Side-chain substitutions in a minibinder against acylneuraminate cytidylyltransferase

The target was a bacterial acylneuraminate cytidylyltransferase, or a domain of it, with the sequence: MKVVAFIPFWMGYHSQTGAPVNRATKKLGGLPLINYSLNVLASSELIAESVIFSSSNEIEEYIEGPSYSIIKRPKFLDDNGISIEQIIEEFLKLSDADVFVLMHPNSPFIQLESIETCIQEVVEGRADSAFTAHTFKKFCWHKGRPLNYSLDLPTPQLKDIEPVILEQSSLYVFTRSIFEKERKRVGGKAYIHNVNHFEGHDLIEDEDFEIAELIVNSGMFSNLS

The starting design was a minibinder of 63 residues: MNEMKAEILFSVLEGRPDDKAFVQMIYEFLYRMYEKVKAAGEDPAMERRLAELMAMAEGLLAR

Folding the sequences together gives this model.
């Protein structure tokens, strides 16, 4: 089976400053964020190629060494309201791969072992798709009702509660066939790969970048370059 | 600020307890987050957690 990774993103700019609005070009530890994702993907022997999928090639100015290719995506994929499924559909038209690794660059600490475990579960046929996740053992509610316990039964001890799964949201692996059948990045039988707080740290807000800088400076992921 | 991020800060602080410049950097970040959480007034548990981390950092700086 041919395995291809792809990184979709929008290379957009603030109208007043001209600065990029995406997170992929912002520096972490002196290195633009996109390099963290490309470096870990390039280190895998299971991945045939890593493809940047963007409407512009400007991101190449920020890449500092990892092997990659680029496919210029149609500009309509930059439009407001475009779904991730539409982006995946367009990428699949342009690739001959059997298995796809979708990676968003805002999670720079996702480890090679997690990526390859997700690939192996799918390639070896134990799952049709896989994703990174966090597991919470808390009393959870949704739309005014308990999610993971019953008010009609004695309240369980926290250690015994059914955990809630939160998608980490930056790594998805799926077969061509399951996406063509179900039109979702999570389809069929899914393998849920748990990650800890460091690996799953997602850079959404400015504070997240500051925490990421502290992680880098601590040296706990010193082998990432 | 959430509990996962607070656990990251605890672990990072523990990772290099003798590096005073690094501990100071963490303390200054903790102080800004503490003031932000305190000003919002919506999460007293996180306010206490951040104060505890700040106290830990102060103790390391004093050694």
């Amino acid at each position: 089976m041919k395995v291809v990774a792809f990184i979709p993103f929008w290379m957009g700019y603030h109208s007043q400053t001209g600065a990029p609005v995406n997170r992929a070009t912002k520096k972490l530890g002196g290195l633009p964020l996109i390099n963290y994702s490309l470096n870990v993907l390039a280190s895998s022997e299971l991945i045939a190629e890593s493809v940047i999928f963007s409407s512009s090639n400007e991101i190449e100015e920020y890449i500092e060494g990892p092997s990659y290719s680029i496919i210029k995506r149609p500009k309509f994929l930059d439009d407001n309201g475009i779904s991730i499924e539409q982006i995946i559909e367009e990428f699949l038209k342009l690739s001959d791969a059997d298995v796809f690794v979708l990676m968003h660059p805002n999670s720079p600490f996702i480890q090679l072992e997690s990526i390859e475990t997700c690939i192996q579960e799918v390639v070896e046929g134990r799952a049709d798709s896989a994703f990174t996740a966090h597991t919470f053992k808390k009393f959870c509610w949704h739309k005014g009702r308990p999610l993971n316990y019953s008010l009609d039964l004695p309240t369980p001890q926290l250690k015994d509660i059914e955990p809630v799964i939160l998608e980490q949201s930056s790594l998805y692996v799926f077969t061509r066939s399951i996406f063509e059948k179900e039109r979702k990045r999570v389809g069929g039988k899914a393998y849920i790969h748990n990650v800890n707080h460091f690996e799953g740290h997602d850079l959404i807000e400015d504070e997240d970048f500051e925490i990421a800088e502290l992680i880098v400076n601590s040296g706990m992921f010193s082998n990432l370059s | 600020m959430n509990e996962m991020k607070a656990e990251i800060l605890f672990s990072v602080l523990e990772g290099r307890p003798d590096d005073k410049a690094f501990v100071q950097m963490i303390y200054e970040f903790l102080y800004r987050m503490y003031e932000k959480v305190k000003a919002a007034g919506e999460d007293p548990a996180m306010e206490r957690r951040l104060a505890e981390l700040m106290a830990m950092a102060e103790g390391l700086l004093a050694r």

The site centred on a helical stretch of the target that ran from an acidic end (E207, D208 and E210) through a hydrophobic middle (I211, L214 and I215) to N217 and S218. Beside it lay the loop residues H197, F198 and H201 and the strand residue H134. The binder's first helix set M4, I8 and V12 against this surface, and its second contributed F22, M25, I26 and F29, while lysines and an arginine met the target's acidic residues. All structures and changes in binding described here were computed, not measured. Each trial altered the best design so far, called the working design, and was compared with it.

The first trial made the substitution I26→V in the binder's second helix. By the model's reckoning, the variant was a stronger binder than the starting design. Isoleucine had rested against target L214, whereas valine, one carbon smaller, only grazed it. A lighter contact does not itself explain the gain, although the smaller side chain may have let the surrounding residues fit more comfortably. V26 was carried forward.

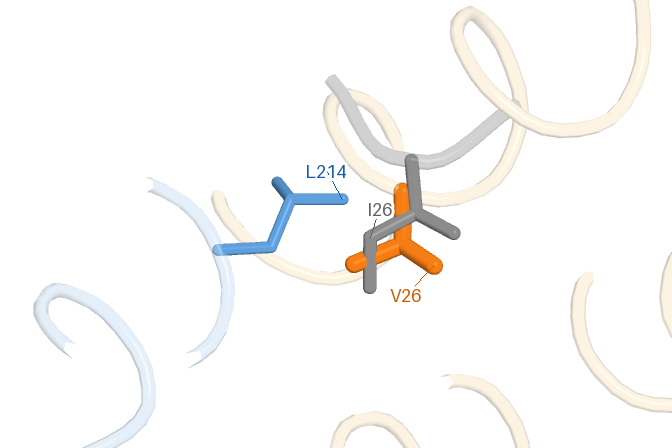
The I26→V substitution beside target L214, with the old side chain in gray, the new one in orange and the target's residues in blue. In every panel, a dashed line is a polar contact in that particular model; the text goes by what most predictions agree on, which may be fewer bonds.

The second trial combined M1→S at the binder's amino terminus with E7→Y in its first helix. The variant was predicted to associate far less readily than the working design. Tyrosine kept the glutamate's contact with target H197 and also reached F198, but serine lacked the backbone hydrogen bond that M1 had made to target E207. Binder K5 and K36 lost salt bridges to target D208 and E207, respectively, and binder M33 left E207. The loosened hold on the acidic patch probably outweighed the new aromatic contact, though neither substitution could be blamed alone.

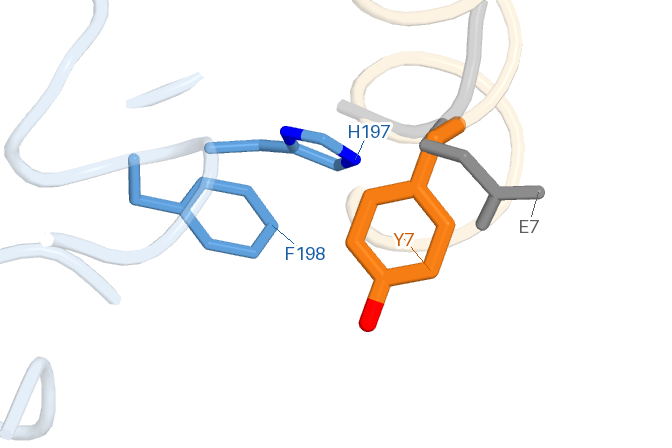
The E7→Y substitution with target H197 and F198.

The third trial paired M4→H in the first helix with M25→G in the second. Together they left the predicted interaction essentially unchanged. Histidine stayed against target H197 and exchanged H134 for F136, while glycine gave up the methionine's contact with target L214. Neither methionine therefore seemed indispensable, although opposing effects could have cancelled. The pair was not adopted.

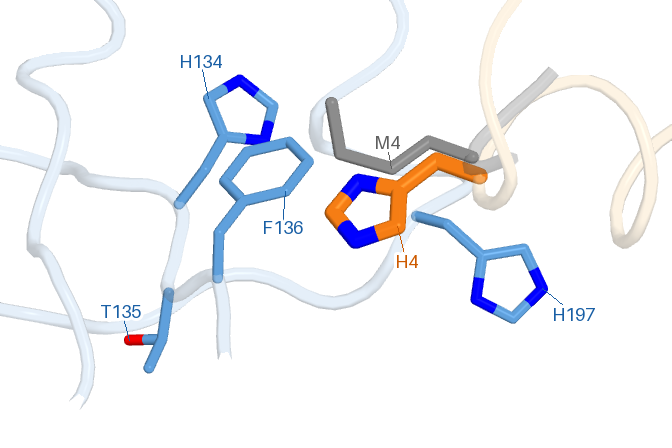
The M4→H substitution among target H134, T135, F136 and H197.

With K5→E, the first-helix substitution of the fourth trial, predicted binding went down. The lysine had formed salt bridges with target E207 and D208 while lying against I211. Glutamate preserved the nonpolar contact but brought a negative charge close to D208, and a salt bridge between binder E3 and target K138 also disappeared. Replacing attraction with repulsion was the likely cost.

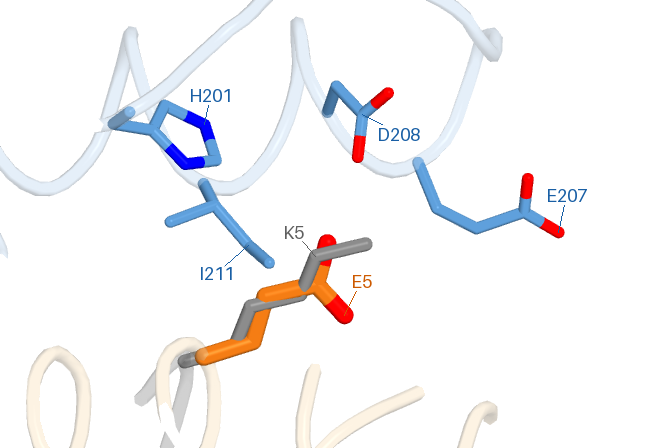
The K5→E substitution with target H201, E207, D208 and I211.

The fifth trial introduced M33→E in the second helix, and the model judged the variant a weaker binder than the working design. Methionine had lain against target E207 without any conflict of charge. Glutamate sat near the carboxylates of both E207 and E210, and binder K36 lost its salt bridge to the former. The acidic patch thus appeared to resist a negative charge from either binder helix.

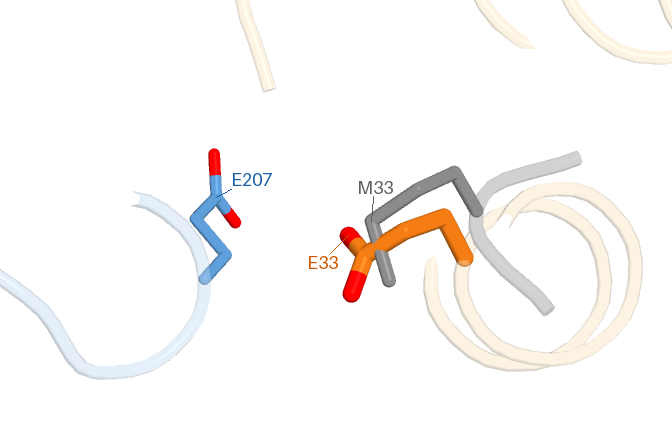
The M33→E substitution next to target E207.

The sixth trial joined M4→E to F22→A, giving a variant expected to associate much less readily than the working design. Glutamate retained target H197 but lost H134, and alanine made no steady contact where the phenyl ring had covered target N217 and S218. Binder R16 moved its hydrogen bond from the backbone of N217 to that of S218, and binder M25 came against N217. Binder V12 left S218, and binder E3 lost its bridge to target K138. With both ends of the interface disturbed, this trial alone could not apportion the loss.

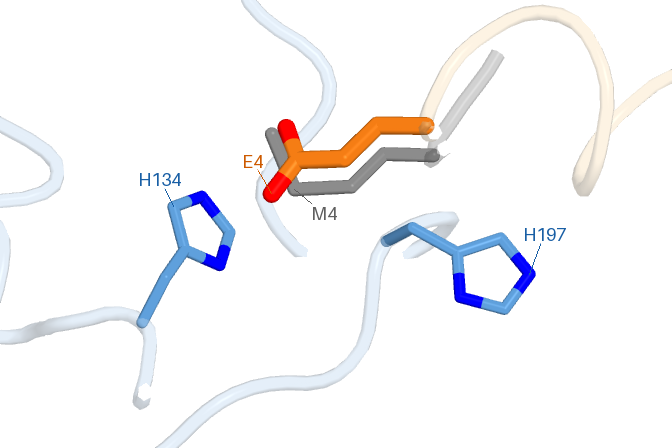
The M4→E substitution with target H134 and H197.

The seventh trial made M1→L and E3→Y near the binder's amino terminus. Their joint effect was to weaken the computed interaction greatly. The backbone hydrogen bond from position 1 to target E207 vanished, as did binder M33's contact with that residue. Tyrosine only brushed target F136, where glutamate had paired with target K138. Both trials that replaced M1 had fared badly, but each included a second substitution, so the importance of M1 remained a suggestion.

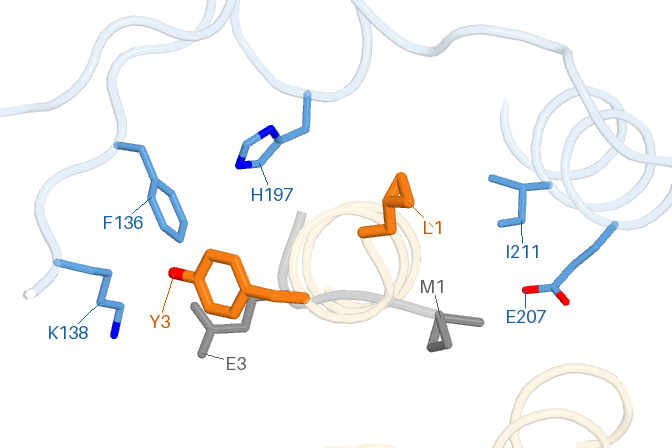
The E3→Y and M1→L substitutions with target F136, K138, H197, E207 and I211.

In the eighth trial M4→E was made alone, and predicted binding fell. Position 4 again kept target H197 and lost H134, while binder E3 parted from target K138 and binder E7 from H197. Since histidine had been tolerated here, the difficulty may have been an added carboxylate close to the binder's own E3 and E7. The decline was smaller than in the sixth trial, implying that F22→A had done further harm there.

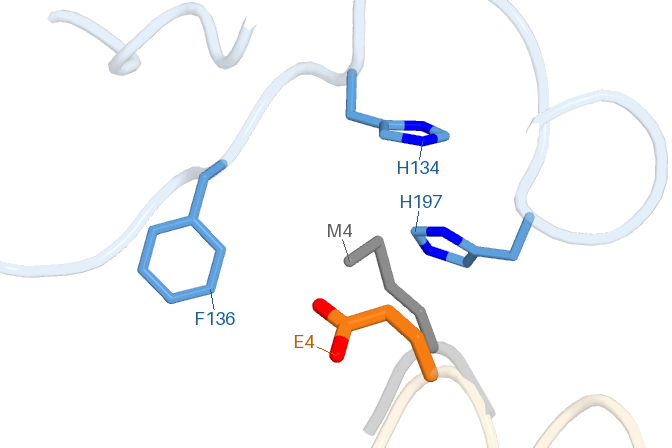
The M4→E substitution with target H134, F136 and H197.

The ninth trial changed two neighbours in the first helix, I8→L and L9→F. The model rated this variant a far weaker binder than the working design. I8 had nestled among target H197, H201 and I215, whereas L9 had only skimmed target I211 and L214. The variant could not be placed on the target with confidence, so there were no new contacts to explain the result or to separate the two substitutions.

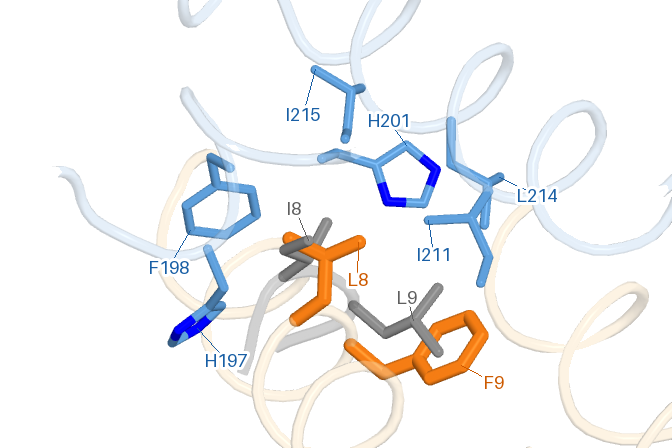
The I8→L and L9→F substitutions with target H197, F198, H201, I211, L214 and I215.

The tenth trial made S11→Q and V12→L further along the same helix, and the variant was predicted to associate more readily than the working design. Position 11 moved from target M220 to F198. Leucine kept the valine's contacts with target L214 and I215 and traded S218 for F198, plausibly filling more of the hydrophobic space between the target's helix and loop. Binder R16 ceased to lie against S218 and bonded to its backbone instead of N217's, while binder M25 shifted from target L214 to N217. Both substitutions entered the working design.

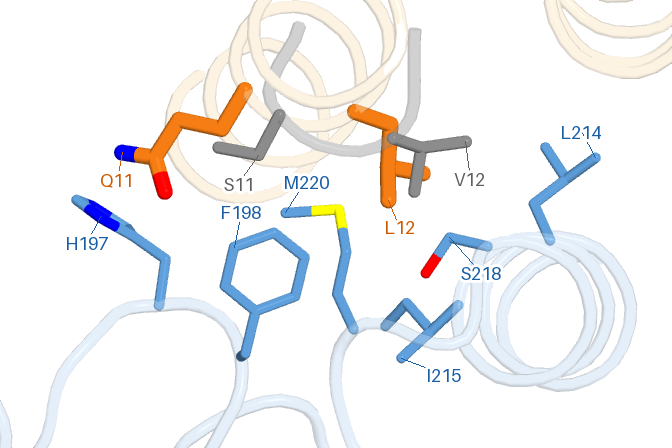
The V12→L and S11→Q substitutions with target H197, F198, L214, I215, S218 and M220.

The eleventh trial tested K5→Q, which left the modelled interaction about as strong as before. Glutamine replaced the salt bridges to target E207 and D208 with a hydrogen bond to D208 and still lay along I211. A positive charge was apparently not required at this position if a flexible, neutral donor took its place. The working design kept K5.

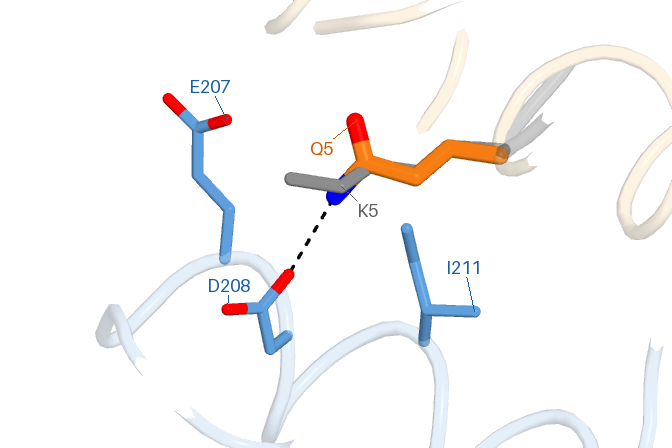
The K5→Q substitution with target E207, D208 and I211.

With L9→M and V26→F in the twelfth trial, predicted binding dropped sharply. Methionine lost the leucine's faint contact with target L214, phenylalanine lay against L214 as valine now did, and binder R16 regained contact with target S218. These modest changes did not account for so large a loss. Crowding at position 26 would agree with the earlier preference for valine over isoleucine, but L9→M could also have contributed.

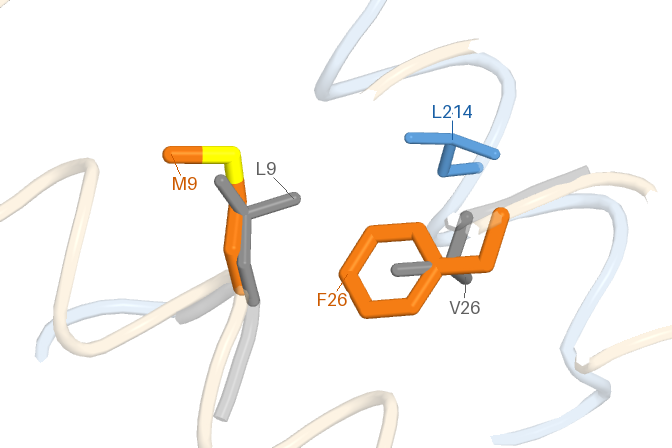
The V26→F and L9→M substitutions beside target L214.

The thirteenth trial restored the original serine through Q11→S. By the model's estimate, the variant was about as good a binder as the working design. Serine touched target F198, as glutamine had, and also met H197 and hydrogen-bonded to it, while binder M4 lost its contact with that histidine. Because L12 was still present, the result pointed to V12→L as the main source of the tenth trial's gain. Q11 remained in the working design.

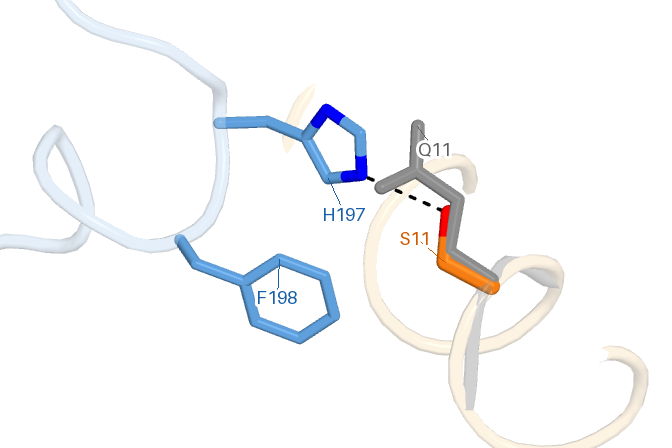
The Q11→S substitution with target H197 and F198.

The fourteenth trial combined I8→T with F22→W, and the computed association was far poorer than that of the working design. Isoleucine had spanned target H197, F198, H201, I211 and I215, of which the smaller, more polar threonine reached only F198 and I215. Tryptophan retained the phenylalanine's contacts with target L214, N217 and S218, but its neighbours rearranged. Binder V26 left L214, binder M25 moved onto it from N217, and binder R16 gained a hydrogen bond to the N217 backbone. Poorer filling at position 8 was a plausible cause, although the larger ring could not be excluded.

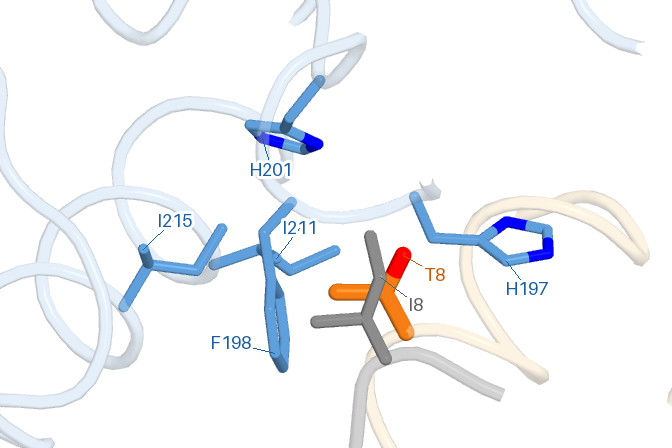
The I8→T substitution among target H197, F198, H201, I211 and I215.

The fifteenth trial placed F22→H and M33→Q in the second helix, which made little difference to the predicted interaction. Histidine kept target S218 but lost L214 and N217, and glutamine scarcely reached target E207, against which methionine had rested. Binder R16 gained target M220, while binder M4 and M25 lost H197 and N217, respectively. Position 22 seemed to accept a smaller ring better than none, and position 33 a neutral amide better than an acid. Neither substitution was retained.

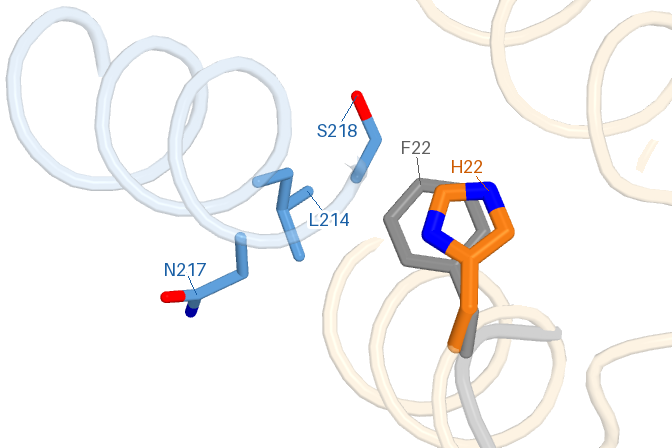
The F22→H substitution with target L214, N217 and S218.

In the sixteenth trial, K5→Y lowered predicted binding. Tyrosine gave up the salt bridges to target E207 and D208, hydrogen-bonded to D208 and lay against I211. Glutamine had made the same contacts without penalty, so these did not explain the difference. The bulky, rigid ring may simply have fitted less well.

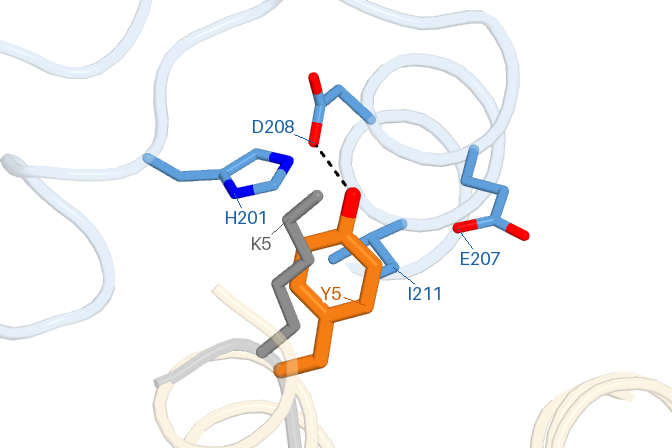
The K5→Y substitution with target H201, E207, D208 and I211.

The best design overall was that of the tenth trial, carrying S11→Q, V12→L and I26→V. It was predicted to bind far better than the starting design, and its interface was modelled with confidence. Its sequence was: MNEMKAEILFQLLEGRPDDKAFVQMVYEFLYRMYEKVKAAGEDPAMERRLAELMAMAEGLLAR

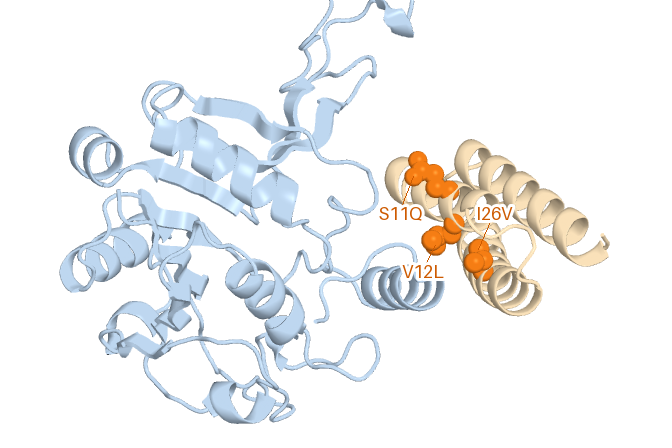
The whole final complex, with the target in pale blue, the binder in pale orange and the side chains that differ from the start as orange spheres.

Taken together, the predictions favoured a hydrophobic centre of well-matched size, with binder I8 and L12 against target F198 and I215 and a compact valine at position 26 beside target L214. Binder F29 lay across target E210, I211 and L214, and binder R32 paired with E210, but neither was varied. Around this centre, the binder was served by phenylalanine or histidine at position 22, methionine or histidine at 4, and glutamine or serine at 11. Facing the acidic patch, the predictions favoured lysine or glutamine at position 5 and an uncharged side chain at 33. They disfavoured glutamate at 4, 5 or 33, tyrosine at 5 and alanine at 22. On the weaker evidence of paired substitutions, they also favoured keeping M1, E3, E7, I8 and L9 and avoiding a large aromatic residue at position 26.